The starting design is a nanobody set against a DUF3850 domain-containing protein from Providencia, with all three of its CDR loops resting on a surface made mostly of strands.

Target sequence, possibly one domain of the protein: MAKHLLKIKPEYFEKILRKEKRAEFRHNDRNFLCTDILILQEIKLTCGSRQGGEYTGREITCVITDVTKVNDVYAELAHLPEFVMLSFLVVERRL

Starting nanobody: EVQLVESGGGLVQAGGSLRLSCAASGSIFRIIATRWYRQAPGKQRELVASIFFNGYRKYVDSVKGRFTISRDNAENTLYLQMNSLKPEDTAVYYCWDLYYSKDLYEYWGQGTQVTVSS

Co-folded model of the target and the binder:
Amino acid sequence: MAKHLLKIKPEYFEKILRKEKRAEFRHNDRNFLCTDILILQEIKLTCGSRQGGEYTGREITCVITDVTKVNDVYAELAHLPEFVMLSFLVVERRL
Amino acid sequence: EVQLVESGGGLVQAGGSLRLSCAASGSIFRIIATRWYRQAPGKQRELVASIFFNGYRKYVDSVKGRFTISRDNAENTLYLQMNSLKPEDTAVYYCWDLYYSKDLYEYWGQGTQVTVSS
Repeated sequence: MAKHLLKIKPEYFEKILRKEKRAEFRHNDRNFLCTDILILQEIKLTCGSRQGGEYTGREITCVITDVTKVNDVYAELAHLPEFVMLSFLVVERRL
Repeated sequence: EVQLVESGGGLVQAGGSLRLSCAASGSIFRIIATRWYRQAPGKQRELVASIFFNGYRKYVDSVKGRFTISRDNAENTLYLQMNSLKPEDTAVYYCWDLYYSKDLYEYWGQGTQVTVSS
């Protein structure tokens, strides 16, 4: 089981809390596997202080239930960098 | 602490069935997911089946339709029903549990041998 720390903007963080959003669309830049853990760390963009923004301290912990590779569904996109849809269940929230 | 103990392995002829059990004991926390893995001699440990806390189940393609994972939450016991066994199913089978209590904790069983003769 691997843990993946991912940054998430406040808008999408809130959608997960409201149970409106149940998957993450990400660049396939690492080996995401079923039963791996996503730790979604809320990051708020701040003007003028730093380029990457600031962590709010809020986190959502999720377990990956499915990994869908976009290129397996849309073979015509195989010439582009690969993206994945990470379906998950929320395990815990730190607000 | 949690201890996992597998049982139900043995020698069986091809086409036969076995039911593996994995009993969890000790300080049982919130279960997130449980799995069966197997390791054949000279090979890497591989995933066989998973069950998540909401009852969702997943299997590797090679065992779909033959194996069934289930869990008795009252007894904290994980099962693997293995039907239509093949010689390539021969391996040591391990259970694996993922718990949450302030943090994530994973535990492994000791393994039980399954041998399928042709």

Numbering runs sequentially along each chain and follows no antibody scheme. The structures and binding outcomes here are all predictions, with no measured affinities behind them.

From the binder's CDR1, Ile32 lies against target Val63 and Val91, Arg30 reaches target Val91 and Glu92, and Arg35 hydrogen-bonds to target Cys34 and Thr35. From CDR2, Phe52 covers target Cys34, Thr35, Val63 and Thr65, while Phe53 and Asn54 meet target Leu89, Tyr56 meets target Thr65, and Lys58 pairs with target Asp66. CDR3 sets Tyr100 against target Val91 and Glu92, Asp103 against target Lys3, and Leu104 against target Ile37.

The first trial alters the binder by Ser50 to Thr and Phe52 to His. Ser50 only grazes target Thr35, while Phe52 covers the patch around target Val63. The predicted grip on the target is thereby greatly loosened. No reliable bound arrangement emerges, so new contacts cannot be read. A smaller, more polar ring may suit the patch poorly, but the substitutions come together and neither can be blamed alone.

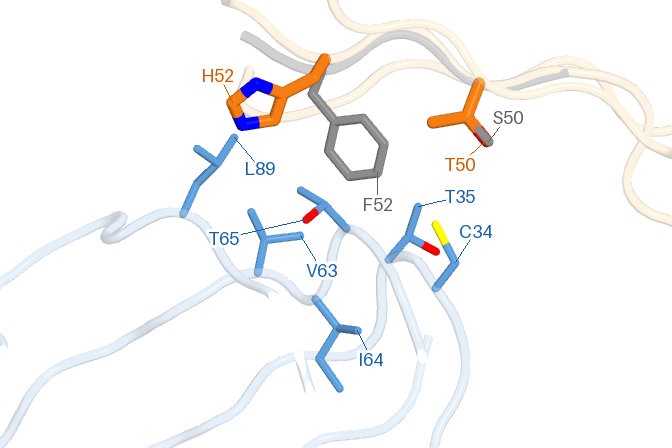
Binder Phe52 to His and Ser50 to Thr, laid onto the earlier pose near target Cys34, Thr35, Val63 and Thr65, with old side chains gray, new ones orange and target residues blue. These views use one predicted model apiece and draw its polar contacts as dashes; some don't hold up in repeat predictions, and the text doesn't count them.

The second trial combines binder Phe52 to Met with Tyr56 to Leu, replacing two rings that both touch target Thr65. The modelled interaction loses a great deal of strength against the best design so far, still the starting one. Its placement on the target is uncertain. Methionine is hydrophobic but lacks phenylalanine's flat, rigid face, which may matter, though this pair cannot separate the two effects.

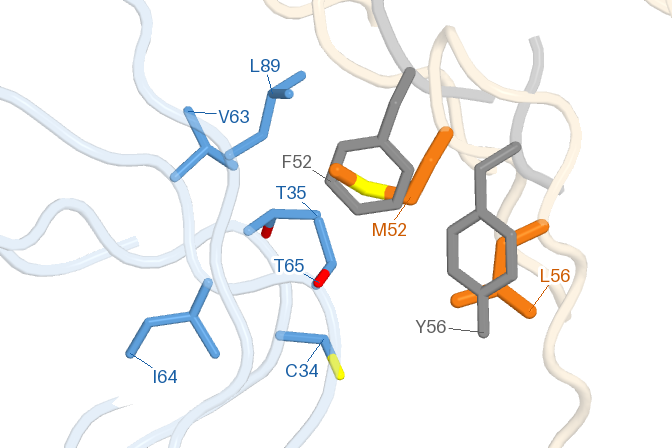
Binder Phe52 to Met and Tyr56 to Leu, with target Thr35, Val63, Thr65 and Leu89.

The third trial makes binder Arg35 to Tyr and Leu104 to His. Arg35 hydrogen-bonds to target Thr35 and the backbone of target Cys34, and Leu104 leans on target Ile37. The variant gives a large loss in predicted affinity, with no trustworthy docking. Tyrosine may not reproduce arginine's hydrogen bonds, and histidine is a polar partner for isoleucine. Either or both could be responsible.

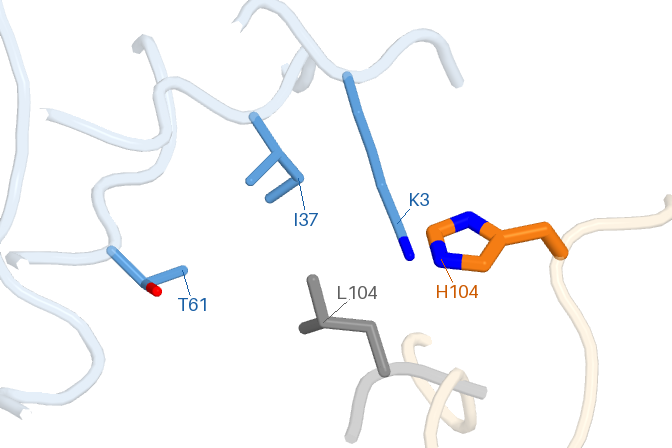
Binder Leu104 to His, laid onto the earlier pose, with target Lys3, Ile37 and Thr61.

The fourth trial is binder Asp103 to Arg, at the residue that forms a salt bridge with target Lys3. Its computed effect on binding is strongly unfavorable, and the complex is not dependably placed. The likely reason is charge reversal, which exchanges an attraction for two positive groups near each other.

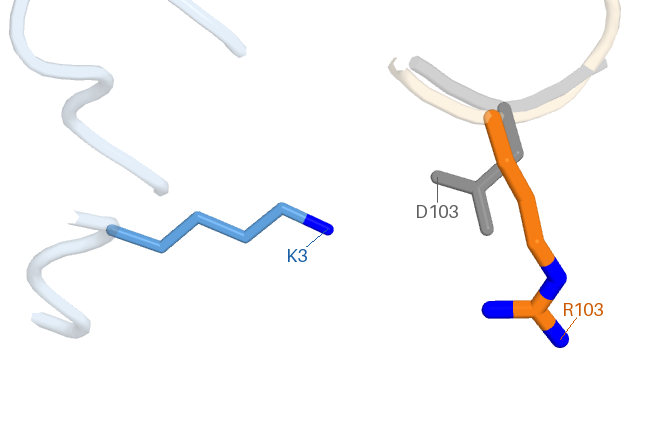
Binder Asp103 to Arg, with target Lys3.

In the fifth trial the binder is altered by Tyr105 to Thr, at a CDR3 position with no consistent target contact. The predicted hold weakens sharply, and no clear binding position is found. Contacts do not explain this. The ring may help shape the loop that presents binder Asp103 and Leu104.

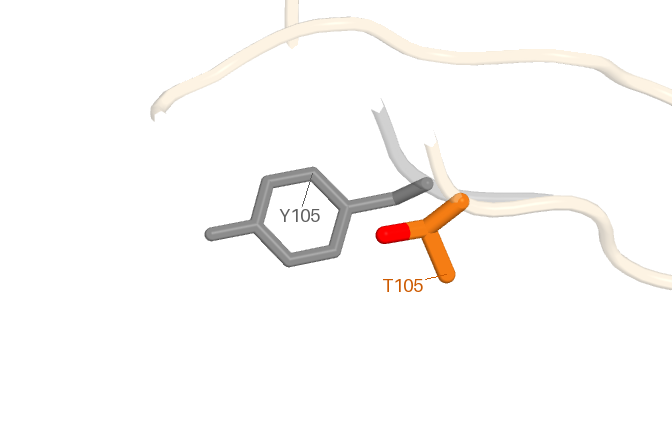
Binder Tyr105 to Thr, with no target residue close enough to be drawn.

The sixth trial takes binder Phe53 to Leu, where the ring rests on target Leu89. The modelled interaction falls far below the strength of the best design so far, and its geometry is left in doubt. Since leucine is also hydrophobic, the inference is that the ring's size or shape matters here.

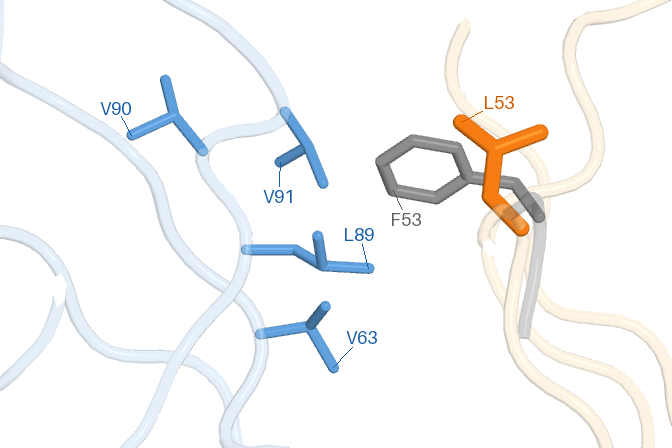
Binder Phe53 to Leu, with target Val63, Leu89, Val90 and Val91.

The seventh trial pairs binder Arg35 to Lys with Lys58 to Gly. Arg35 engages target Cys34 and Thr35. Lys58 touches target Cys34, hydrogen-bonds to the backbone of target Thr65 and forms a salt bridge with target Asp66. The result is a steep drop in predicted affinity, without a credible bound model. Lysine keeps arginine's charge but not its forked hydrogen-bonding group, and glycine has no side chain to reach Asp66. Their shares of the loss are unknown.

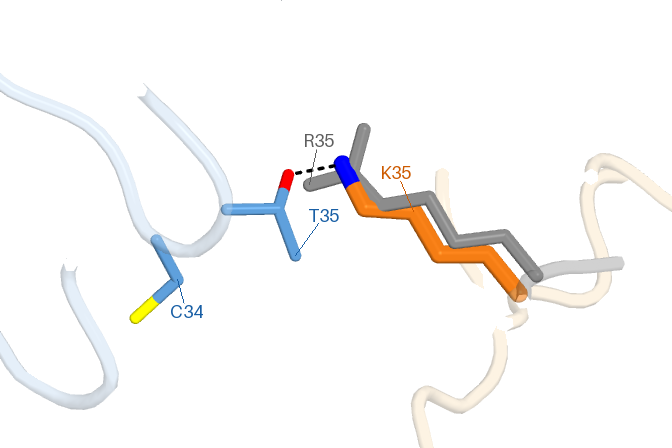
Binder Arg35 to Lys, with target Cys34 and Thr35.

The eighth trial is binder Arg30 to Trp. The arginine hydrogen-bonds to the backbone of target Val91 and forms a salt bridge with target Glu92. The expected effect on binding is very unfavorable, and the binder's position becomes unreliable. A bulky, neutral ring may fit badly where a flexible, charged side chain meets exposed backbone.

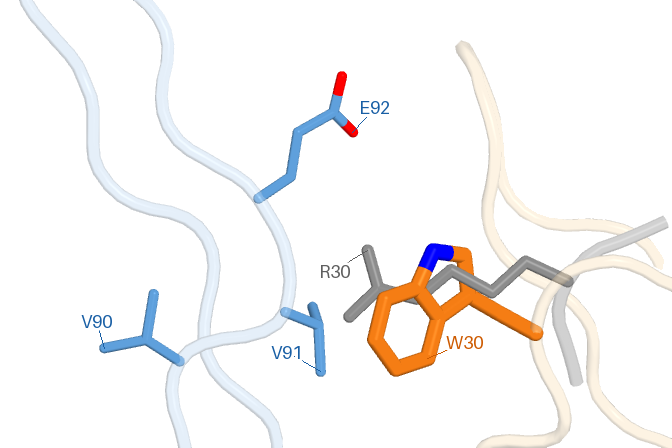
Binder Arg30 to Trp, with target Val90, Val91 and Glu92.

The ninth trial alters the binder by Tyr56 to Leu alone, at the side chain lying over target Thr65. The predicted grip tightens, and this variant becomes the best design so far. Leu56 keeps the contact, so a compact aliphatic group appears sufficient against the threonine, although the contacts do not show why it does better. This also points to Phe52 to Met, alone or in combination, as the trouble in the second trial.

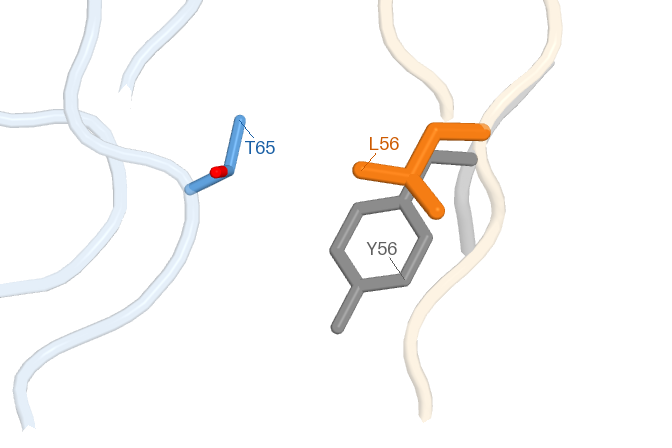
Binder Tyr56 to Leu, with target Thr65.

The tenth trial, now carrying Leu56, makes binder Glu106 to Pro, at a residue that just brushes target Met1. The computed interaction is much weaker than that of the best design so far. Proline still brushes Met1, while the salt bridge from binder Arg30 to target Glu92 disappears. That distant change need not be the cause. Proline restricts the backbone and removes a carboxylate, and either could unsettle CDR3.

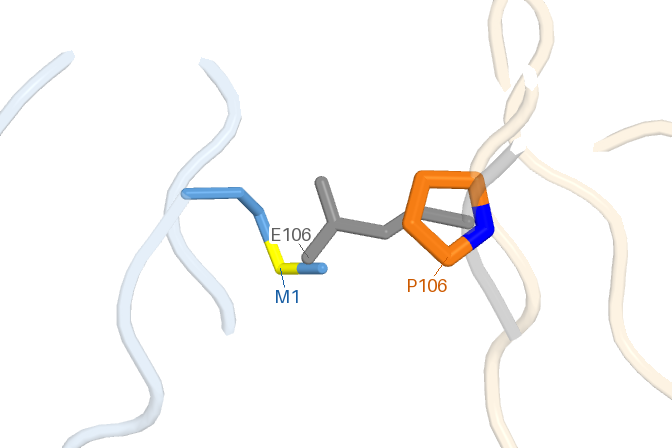
Binder Glu106 to Pro, with target Met1.

The eleventh trial is binder Leu98 to His, where leucine makes glancing contact with target Met1 and Ile37. It brings a large predicted affinity loss and no convincing placement. So light a contact hardly accounts for this, but a polar ring may be unwelcome beside those nonpolar residues or within the loop itself.

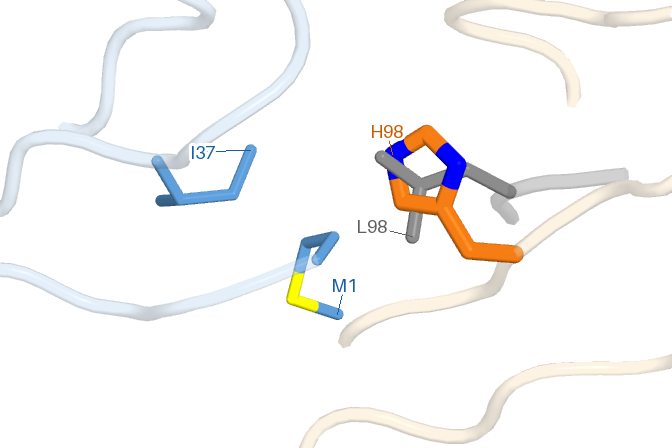
Binder Leu98 to His, laid onto the earlier pose, with target Met1 and Ile37.

The twelfth trial takes binder Tyr100 to Leu, replacing a ring that lies along target Val91 and Glu92. The predicted effect on binding is favorable, and the substitution is carried forward with Leu56. Leu100 keeps the Glu92 contact but gives up Val91, and binder Arg30 loses its salt bridge to Glu92. That bridge therefore seems dispensable. The contacts leave the gain unexplained, though the smaller side chain may let the loop settle more easily.

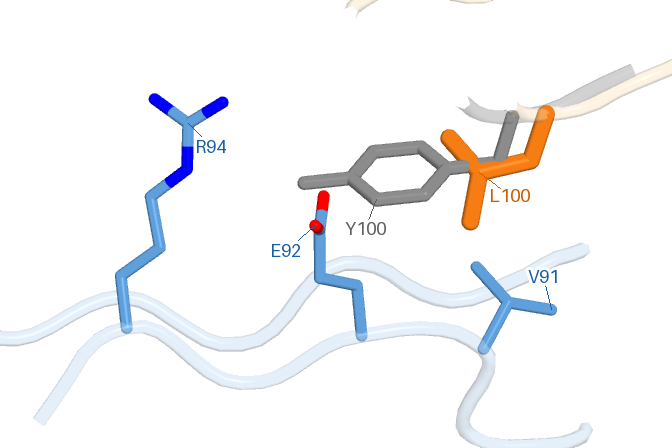
Binder Tyr100 to Leu, with target Val91, Glu92 and Arg94.

The thirteenth trial alters the binder by Ile32 to Val and Leu104 to Ile. Ile32 sits against target Val63 and Val91, and Leu104 now touches target Lys3 as well as Ile37. The modelled grip is tightened, and both substitutions join the best design so far. Val32 keeps the same partners, Ile104 keeps Ile37 and trades Lys3 for Met1, and binder Leu100 now reaches target Val91. Small changes in hydrophobic shape plausibly improve the fit, but neither substitution can take the credit alone.

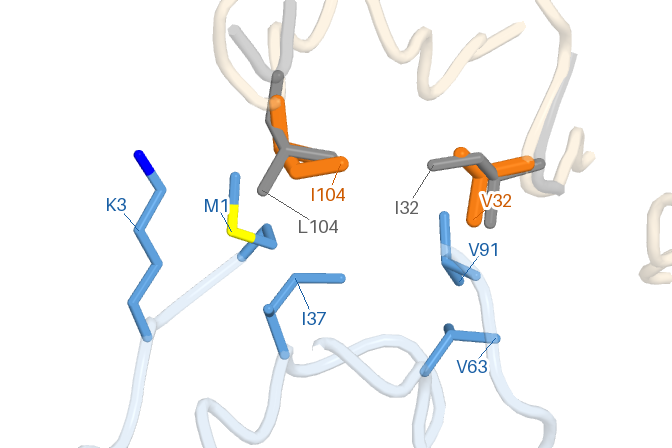
Binder Leu104 to Ile and Ile32 to Val, with target Met1, Lys3, Ile37, Val63 and Val91.

The fourteenth trial is binder Arg30 to Lys, where the arginine by now only skims target Val91. The predicted interaction keeps about the strength of the best design so far, and the substitution is not retained. Lys30 hydrogen-bonds to the Val91 backbone with no clear benefit. Set beside the tryptophan result in an earlier background, this suggests that either flexible, basic side chain serves here.

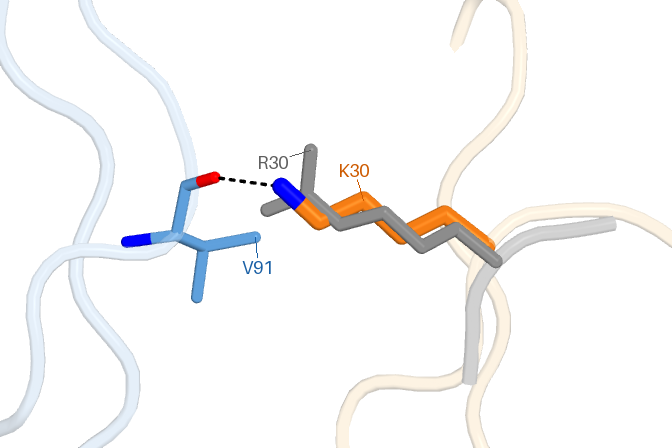
Binder Arg30 to Lys, with target Val91.

The fifteenth trial makes binder Glu106 to Asp. In the current design, the glutamate hydrogen-bonds to the backbone of target Met1. Predicted affinity falls heavily, and the bound arrangement is uncertain. Aspartate keeps the charge but is one carbon shorter, so it may not reach. Proline also fared badly when the contact was only slight, so glutamate may help support the loop as well.

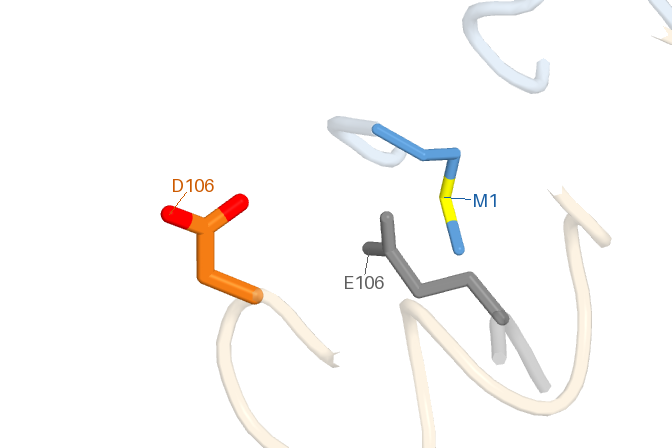
Binder Glu106 to Asp, laid onto the earlier pose, with target Met1.

The sixteenth trial is binder Lys102 to Arg, at a residue in faint contact with target Arg94. The computed effect on binding is essentially null, and Lys102 stays. Arg102 makes no persistent target contact, as might be expected for a peripheral position where the charge is unchanged.

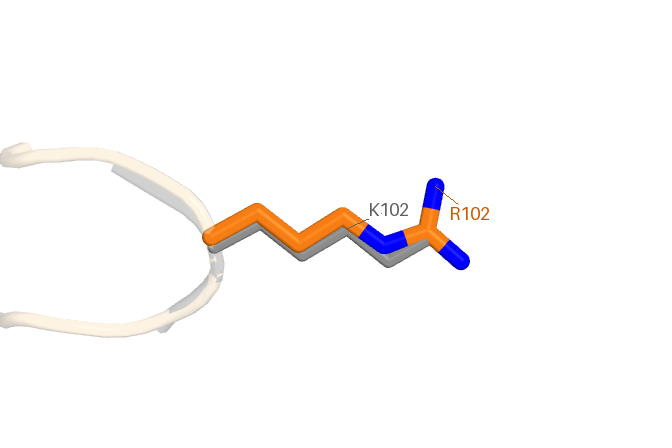
Binder Lys102 to Arg, with no target residue close enough to be drawn.

The best design overall comes from the thirteenth trial and carries Ile32 to Val, Tyr56 to Leu, Tyr100 to Leu and Leu104 to Ile. It is predicted to bind far better than the start, and its interface is modelled with confidence.

Final nanobody: EVQLVESGGGLVQAGGSLRLSCAASGSIFRIVATRWYRQAPGKQRELVASIFFNGLRKYVDSVKGRFTISRDNAENTLYLQMNSLKPEDTAVYYCWDLYLSKDIYEYWGQGTQVTVSS

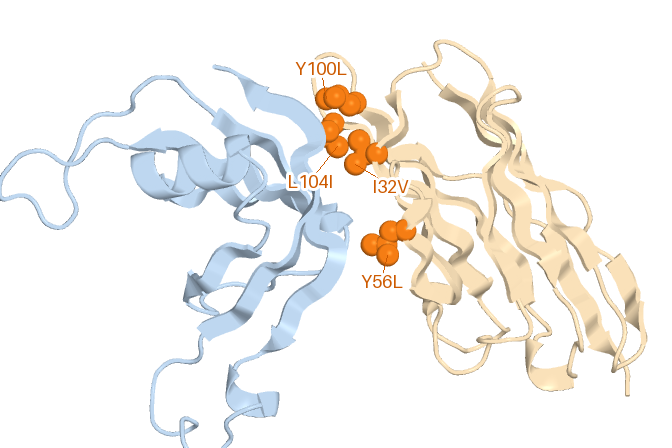
The whole final complex, with the target pale blue, the binder pale orange and the side chains that differ from the start shown as orange spheres.

Against this target, the predictions favor hydrophobic coverage of the strands, matched closely in shape. Phenylalanines at binder 52 and 53 cover the patch formed by target Thr35, Val63, Thr65 and Leu89, with binder Trp96 also on Thr35 and binder Asn54 on Leu89. Aliphatic side chains suit the surrounding positions: binder Leu56 on target Thr65, Val32 on target Val63 and Val91, Leu100 on target Val91 and Glu92, Leu98 on target Met1, and Ile104 on target Met1 and Ile37.

The favored polar partners are an acid at binder 103 for target Lys3 and a full-length glutamate at binder 106 for the target Met1 backbone. Binder Arg35 for target Thr35 and binder Lys58 for target Asp66 and the Thr65 backbone also look worth keeping, though they were changed only in paired substitutions. Binder positions 30 and 102 accept either lysine or arginine.

The predictions argue against histidine at the hydrophobic contacts, replacing either CDR2 phenylalanine, a positive charge facing target Lys3, tryptophan at binder 30, and proline or aspartate at binder 106. They also favor keeping binder Tyr105, even though it has no lasting contact with the target.